Biochemist: How does a small protein grip an exposed strand, whose backbone needs hydrogen-bond partners, while also covering the greasy side chains beside it? That is the problem at this site on a cadherin domain of human protocadherin gamma-B6.

The target sequence is: SRDEYRISLSENLPPGSPVLQVTATDQDEGVNAEINYYFRSTAQSTKHMFSLDEKTGMIKNNQSFDFEDVERYTMEVEAKDGGGLSTQCKVIIEILDENDNSPEI

The starting minibinder, 72 residues long, is: SMHYIYRGFNVFIFVDEYRDVVARIEYANENPHFPGMTIEFIVERKDTSPAAYRKGRREAERIIDGLIAAAQ

Structural biologist: All structures here, and all verdicts on whether binding rises, falls or holds, are computed rather than measured. The binder's fourth strand pairs with the target's, Thr38 and Glu40 making backbone hydrogen bonds to target Ser8 and Arg6. The binder's helix lies over target Pro18, Val19 and Leu20.

Biochemist: What does Gly66→Ala do? That helix glycine only grazes target Gln21 and Met58.

Structural biologist: Computed binding goes up, and this variant becomes the running best. Ala66 rests against Gln21. The added methyl probably fills a small gap, and alanine also suits a helix better than glycine.

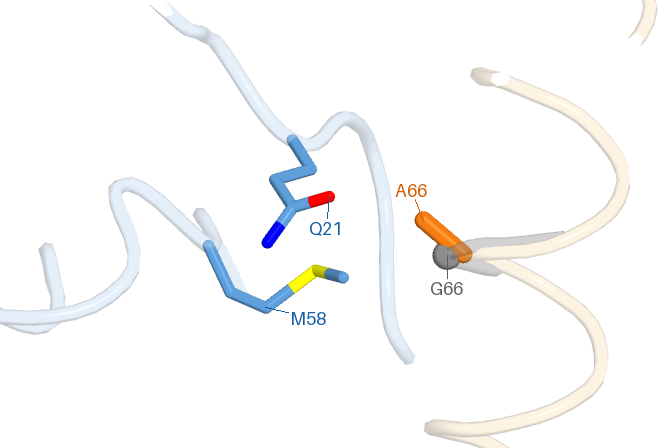
Gly66→Ala near target Gln21 and Met58, with the old side chain gray, the new one orange and target residues blue. Here and below, any dashes link polar atoms that lie close in one sampled model; some don't hold up in repeat predictions, and the text doesn't count them.

Biochemist: One turn along, binder Leu67 sits against target Pro18 and Val19. What about Leu67→Tyr?

Structural biologist: That is computed to be strongly unfavorable. Tyrosine keeps Pro18 but loses Val19, suggesting that a flat ring cannot follow this surface as leucine does.

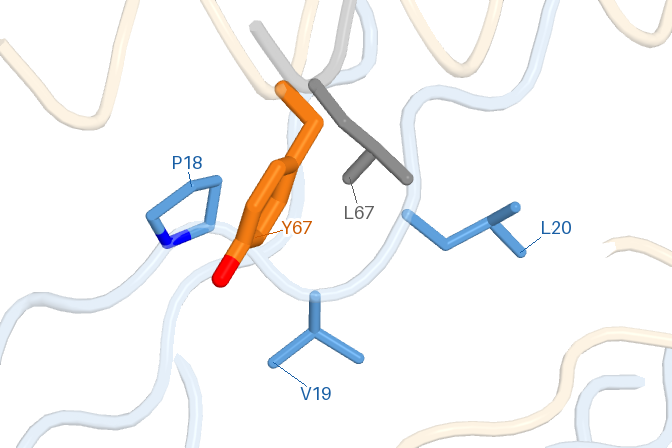
Leu67→Tyr with target Pro18, Val19 and Leu20.

Biochemist: And Phe34→Ala, in a binder loop that just brushes target Pro18?

Structural biologist: The variant is less likely to bind, by the model. Ala34 has no lasting target contact. Binder Gly36 gains a backbone hydrogen bond with target Ser10, while binder Pro35 loses its packing there. The phenyl ring may help shape the loop.

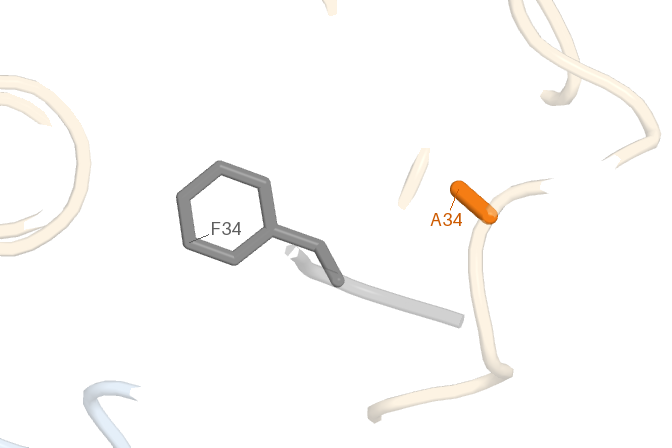
Phe34→Ala, with the old binder laid onto the new pose and no target residue close enough to draw.

Biochemist: On the pairing strand, binder Phe41 leans on target Tyr5. How does Phe41→Trp fare?

Structural biologist: It is computed to be favorable and joins Ala66 in the running best. Trp41 still meets Tyr5, plausibly with more surface from its larger ring system. Binder Glu59 also ends up near target Asp26, a like charge.

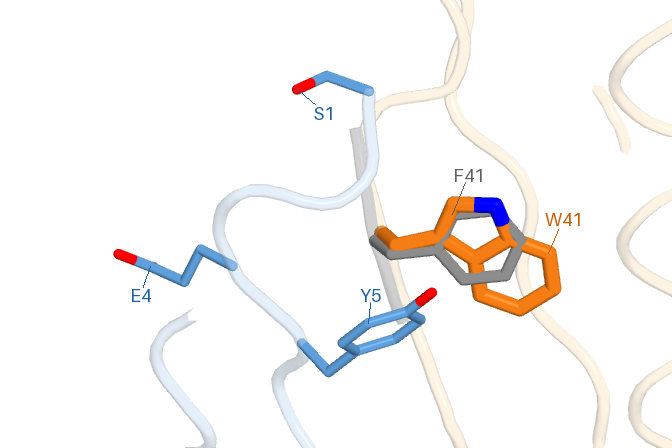
Phe41→Trp with target Ser1, Glu4 and Tyr5.

Biochemist: Ile39, on the same strand, contacts target Ile7 and Leu20. What happens with Ile39→Asp?

Structural biologist: Computed binding goes down sharply, and the complex has no reliable predicted arrangement. Burying a carboxylate between hydrocarbon side chains would strip it of water with little in return, which is the likely cost.

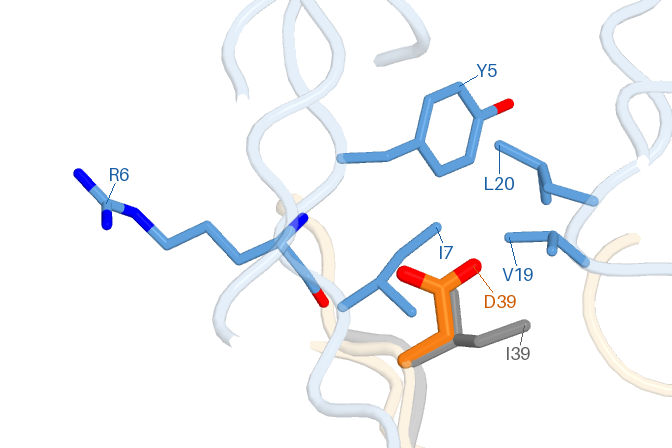
Ile39→Asp laid onto the earlier design's pose, with target Tyr5, Arg6, Ile7, Val19 and Leu20.

Biochemist: What of Glu59→Ser, at the helix glutamate lying near target Asp26?

Structural biologist: The binder is much less likely to bind, by the model. Ser59 makes no consistent target contact, though binder Met37 picks up target Val19. Removing a repulsion would ordinarily help, so these contacts don't explain the result.

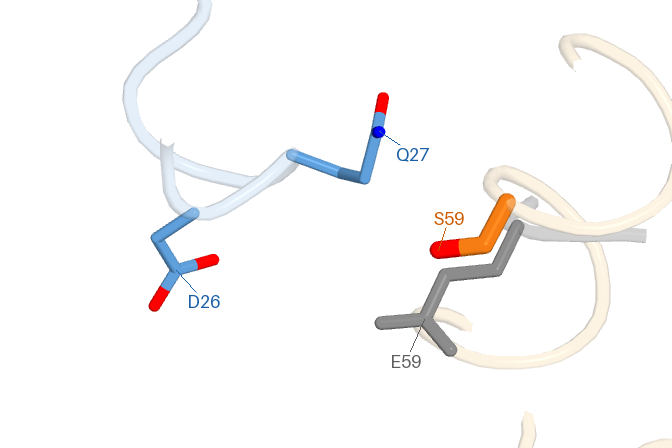
Glu59→Ser with target Asp26 and Gln27.

Biochemist: How about Leu67→Arg, replacing the leucine over target Pro18 and Val19?

Structural biologist: Computed binding goes a long way down. Arg67 lies against Pro18 and hydrogen-bonds to its backbone, but Val19 is lost again. The new bond apparently cannot make up for the poorer nonpolar fit.

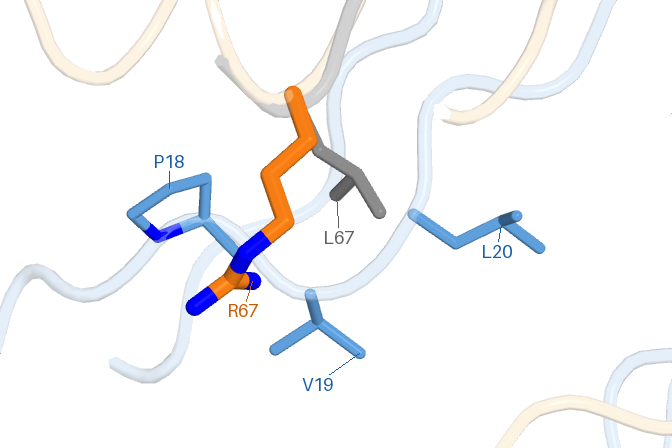
Leu67→Arg with target Pro18, Val19 and Leu20.

Biochemist: In the running best, helix residue Lys55 touches target Asp26 and forms a salt bridge with it. What does Lys55→Arg do?

Structural biologist: Computed binding stays about level, so lysine remains. Arg55 holds no steady contact with the target. That salt bridge seems to contribute little, as is common where water competes for both charges.

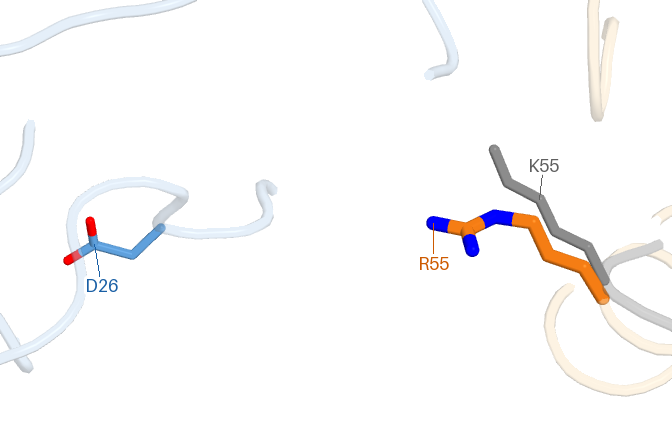
Lys55→Arg with target Asp26.

Biochemist: And Glu44→Asp, at a binder strand position without a persistent target contact?

Structural biologist: The edit is computed to be roughly neutral and is not kept. Asp44 is similarly unengaged, which probably explains the tolerance. Elsewhere, binder Glu59 forms a salt bridge with target Arg2, without clear overall benefit.

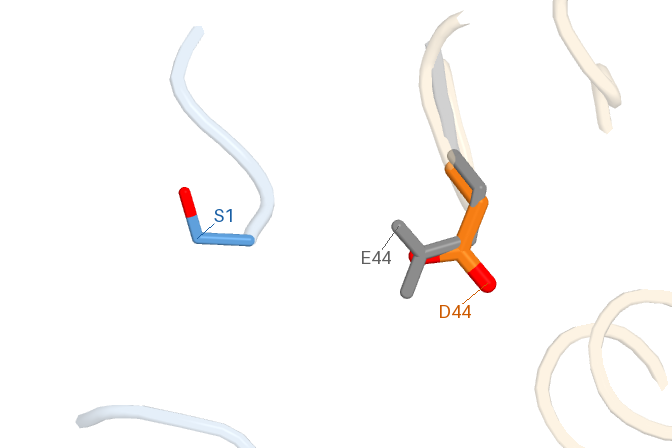
Glu44→Asp with target Ser1.

Biochemist: Arg62, on the helix, makes a salt bridge with target Asp28. What comes of Arg62→Lys?

Structural biologist: The variant is about as likely to bind, by the model, and arginine stays. Lys62 instead hydrogen-bonds to the backbone of target Thr25. One polar contact may simply stand in for the other.

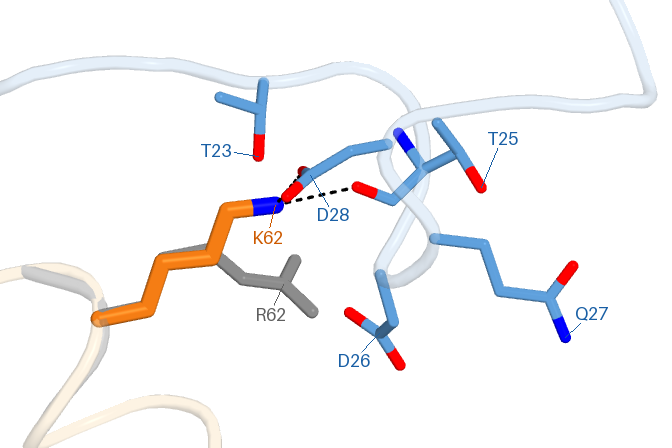
Arg62→Lys with target Thr23, Thr25, Asp26, Gln27 and Asp28.

Biochemist: What does Glu59→Lys do, reversing the charge beside target Asp26?

Structural biologist: It is computed to be unfavorable. Yet Lys59 forms a salt bridge with target Asp3 and both hydrogen-bonds to and lies against Tyr5. Since serine also loses, glutamate may supply something of its own, perhaps an occasional pairing with target Arg2 or balance for the helix's positive charges.

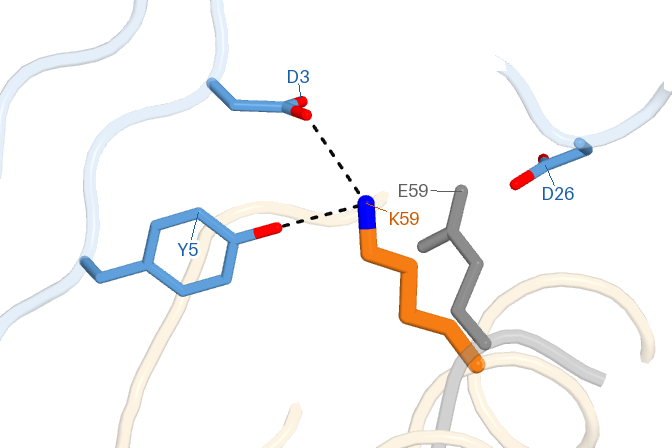
Glu59→Lys with target Asp3, Tyr5 and Asp26.

Biochemist: And Ile39→Lys, where the isoleucine meets target Ile7 and Leu20?

Structural biologist: By the model, this variant is far less likely to bind, and it cannot be placed with confidence. Despite its hydrocarbon stem, lysine ends in a charge, which presumably suits this nonpolar spot no better than aspartate's.

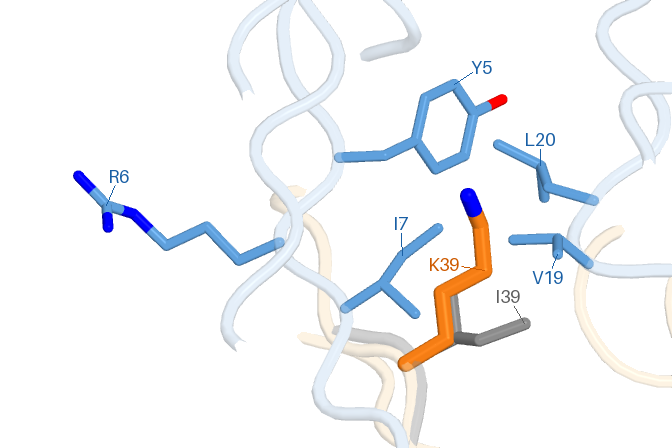
Ile39→Lys laid onto the earlier design's pose, with target Tyr5, Arg6, Ile7, Val19 and Leu20.

Biochemist: Strand residue Ile42 makes only glancing contact with target Glu4. What about Ile42→Val?

Structural biologist: Computed binding is essentially unchanged, and the running best stands. Val42 skims target Arg2 and Glu4, and binder Glu59 is no longer close to Asp26. Both side chains suit a strand, and the missing carbon probably buries little against the target.

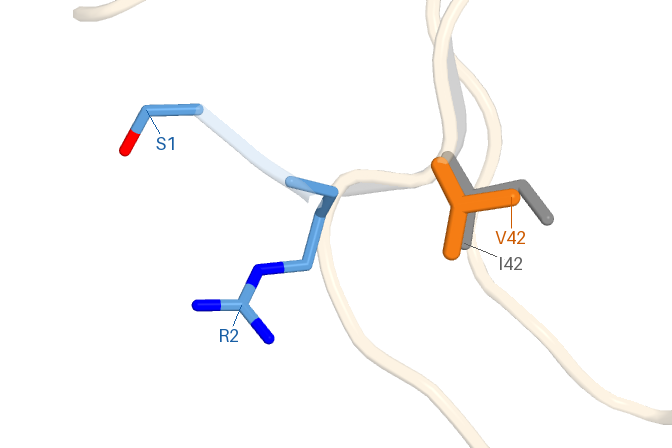
Ile42→Val with target Ser1 and Arg2.

Biochemist: What happens when Leu67→Ile puts an isomer on target Pro18 and Val19?

Structural biologist: Computed binding goes down, though less than with tyrosine or arginine. Ile67 likewise keeps only Pro18. Elsewhere, binder Gly36 gains a backbone bond to target Ser10, Pro35 loses Ser10, and Glu59 leaves Asp26. All three replacements miss Val19, so leucine's shape appears to matter along with its greasiness.

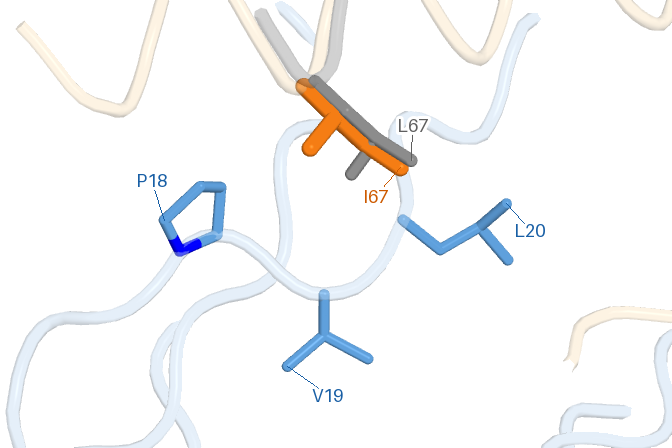
Leu67→Ile with target Pro18, Val19 and Leu20.

Biochemist: Near the helix's end, Ala70 nestles against target Pro18 and Met58. How does Ala70→Met fare?

Structural biologist: That edit is computed to be highly unfavorable. Met70 touches the same residues, so the contacts alone give no explanation. The longer side chain may crowd a space that fits a methyl group.

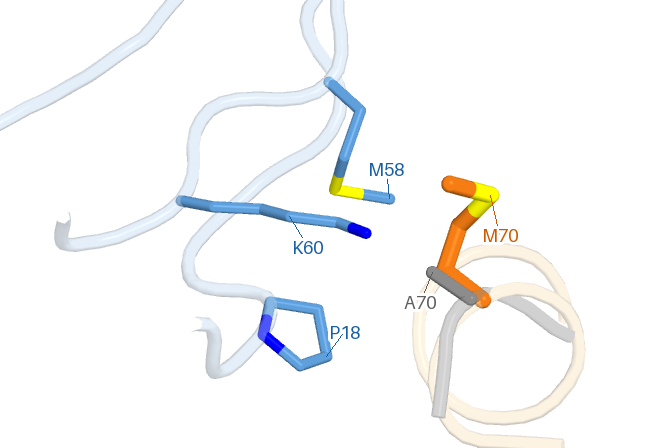
Ala70→Met with target Pro18, Met58 and Lys60.

Biochemist: What about Ile39→Phe, an aromatic ring at the contact with target Ile7 and Leu20?

Structural biologist: Computed binding goes down steeply, again with no trustworthy placement. Phenylalanine is nonpolar, so charge cannot account for every loss here. The position probably needs isoleucine's compact, branched shape as well.

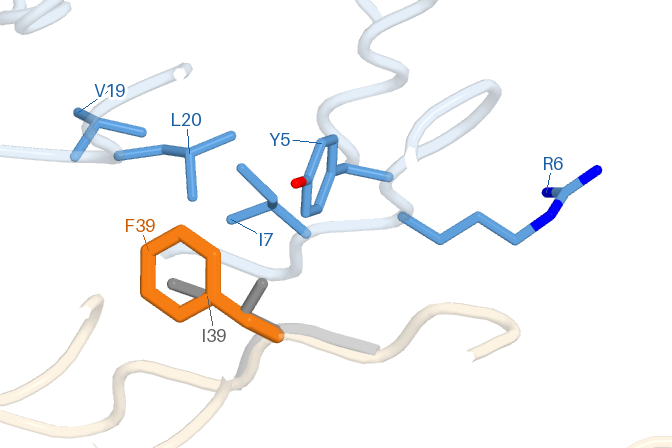
Ile39→Phe laid onto the earlier design's pose, with target Tyr5, Arg6, Ile7, Val19 and Leu20.

Biochemist: And Glu59→Arg, for the glutamate neighboring target Asp26?

Structural biologist: The variant is less likely to bind, by the model. Arg59 hydrogen-bonds to target Tyr5 but forms no salt bridge with Asp26. As with serine and lysine, losing the carboxylate seems costly, although the cause remains uncertain.

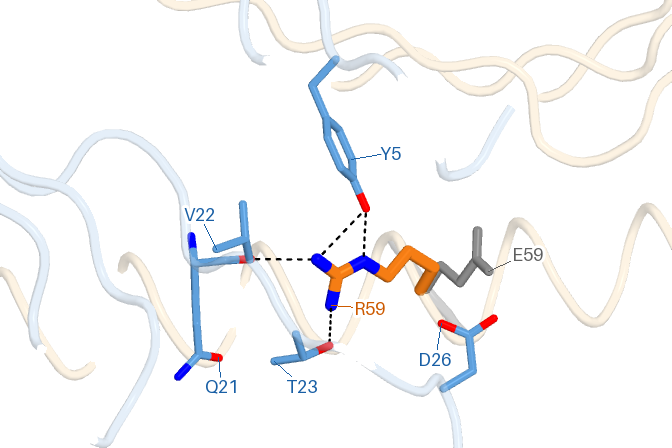
Glu59→Arg with target Tyr5, Gln21, Val22, Thr23 and Asp26.

Biochemist: In the running best, binder loop residue Pro35 rests on target Ser10 and Leu13. What does Pro35→Leu do?

Structural biologist: Computed binding goes up, and the edit is carried forward. Leu35 contacts target Ser10 and Asn12 and makes a backbone hydrogen bond with Ser10. Binder His33 now touches and hydrogen-bonds to target Ser17, and Met37 reaches Val19. Unlike proline, leucine has a backbone NH and more freedom to turn, which probably extends the strand pairing and lets the loop settle.

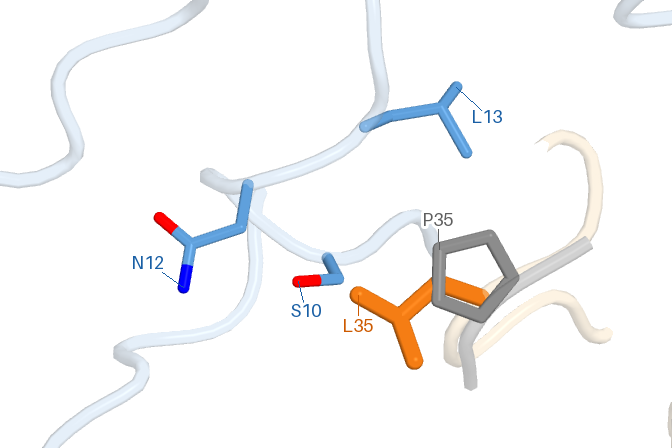
Pro35→Leu with target Ser10, Asn12 and Leu13.

Biochemist: Which design is best overall?

Structural biologist: The one combining Gly66→Ala, Phe41→Trp and Pro35→Leu. By the model it is far more likely to bind than the start, and its interface is confidently predicted.

Its sequence is: SMHYIYRGFNVFIFVDEYRDVVARIEYANENPHFLGMTIEWIVERKDTSPAAYRKGRREAERIIDALIAAAQ

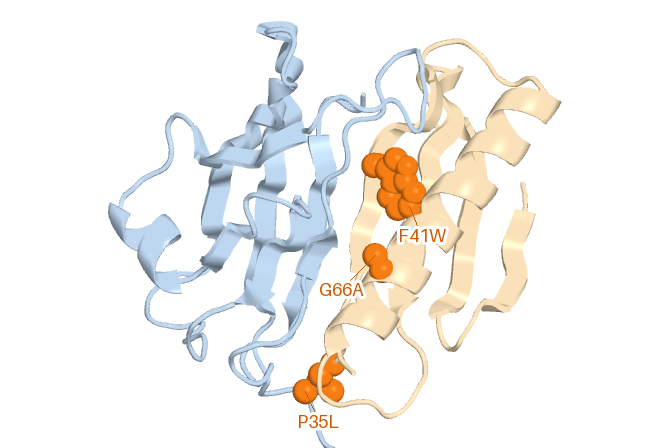
The whole final complex, with the target pale blue, the binder pale orange and side chains that differ from the start as orange spheres.

Biochemist: So what does this target want from a binder?

Structural biologist: The predictions favor backbone pairing along the target strand, from binder Glu40, Thr38 and Leu35 to target Arg6, Ser8 and Ser10, with a non-proline residue at position 35. Beside that, they favor closely fitted nonpolar side chains: binder Ile39 on target Ile7 and Leu20, Leu67 on Pro18 and Val19, and a large aromatic, Trp41, on Tyr5. Binder Met37 and Ile63 add to this packing, though neither is tested by an edit. Where the helix approaches target Gln21, Pro18 and Met58, alanine is preferred, over glycine at binder position 66 and over methionine at 70.

They also favor keeping binder Phe34 and Glu59, the latter paired with target Arg2 in the final design. Conservative swaps at binder positions 42, 44, 55 and 62 make little predicted difference. The things to avoid are charge or an aromatic ring at 39 and 67, extra bulk at 70, and assuming that a new salt bridge or hydrogen bond will raise computed binding.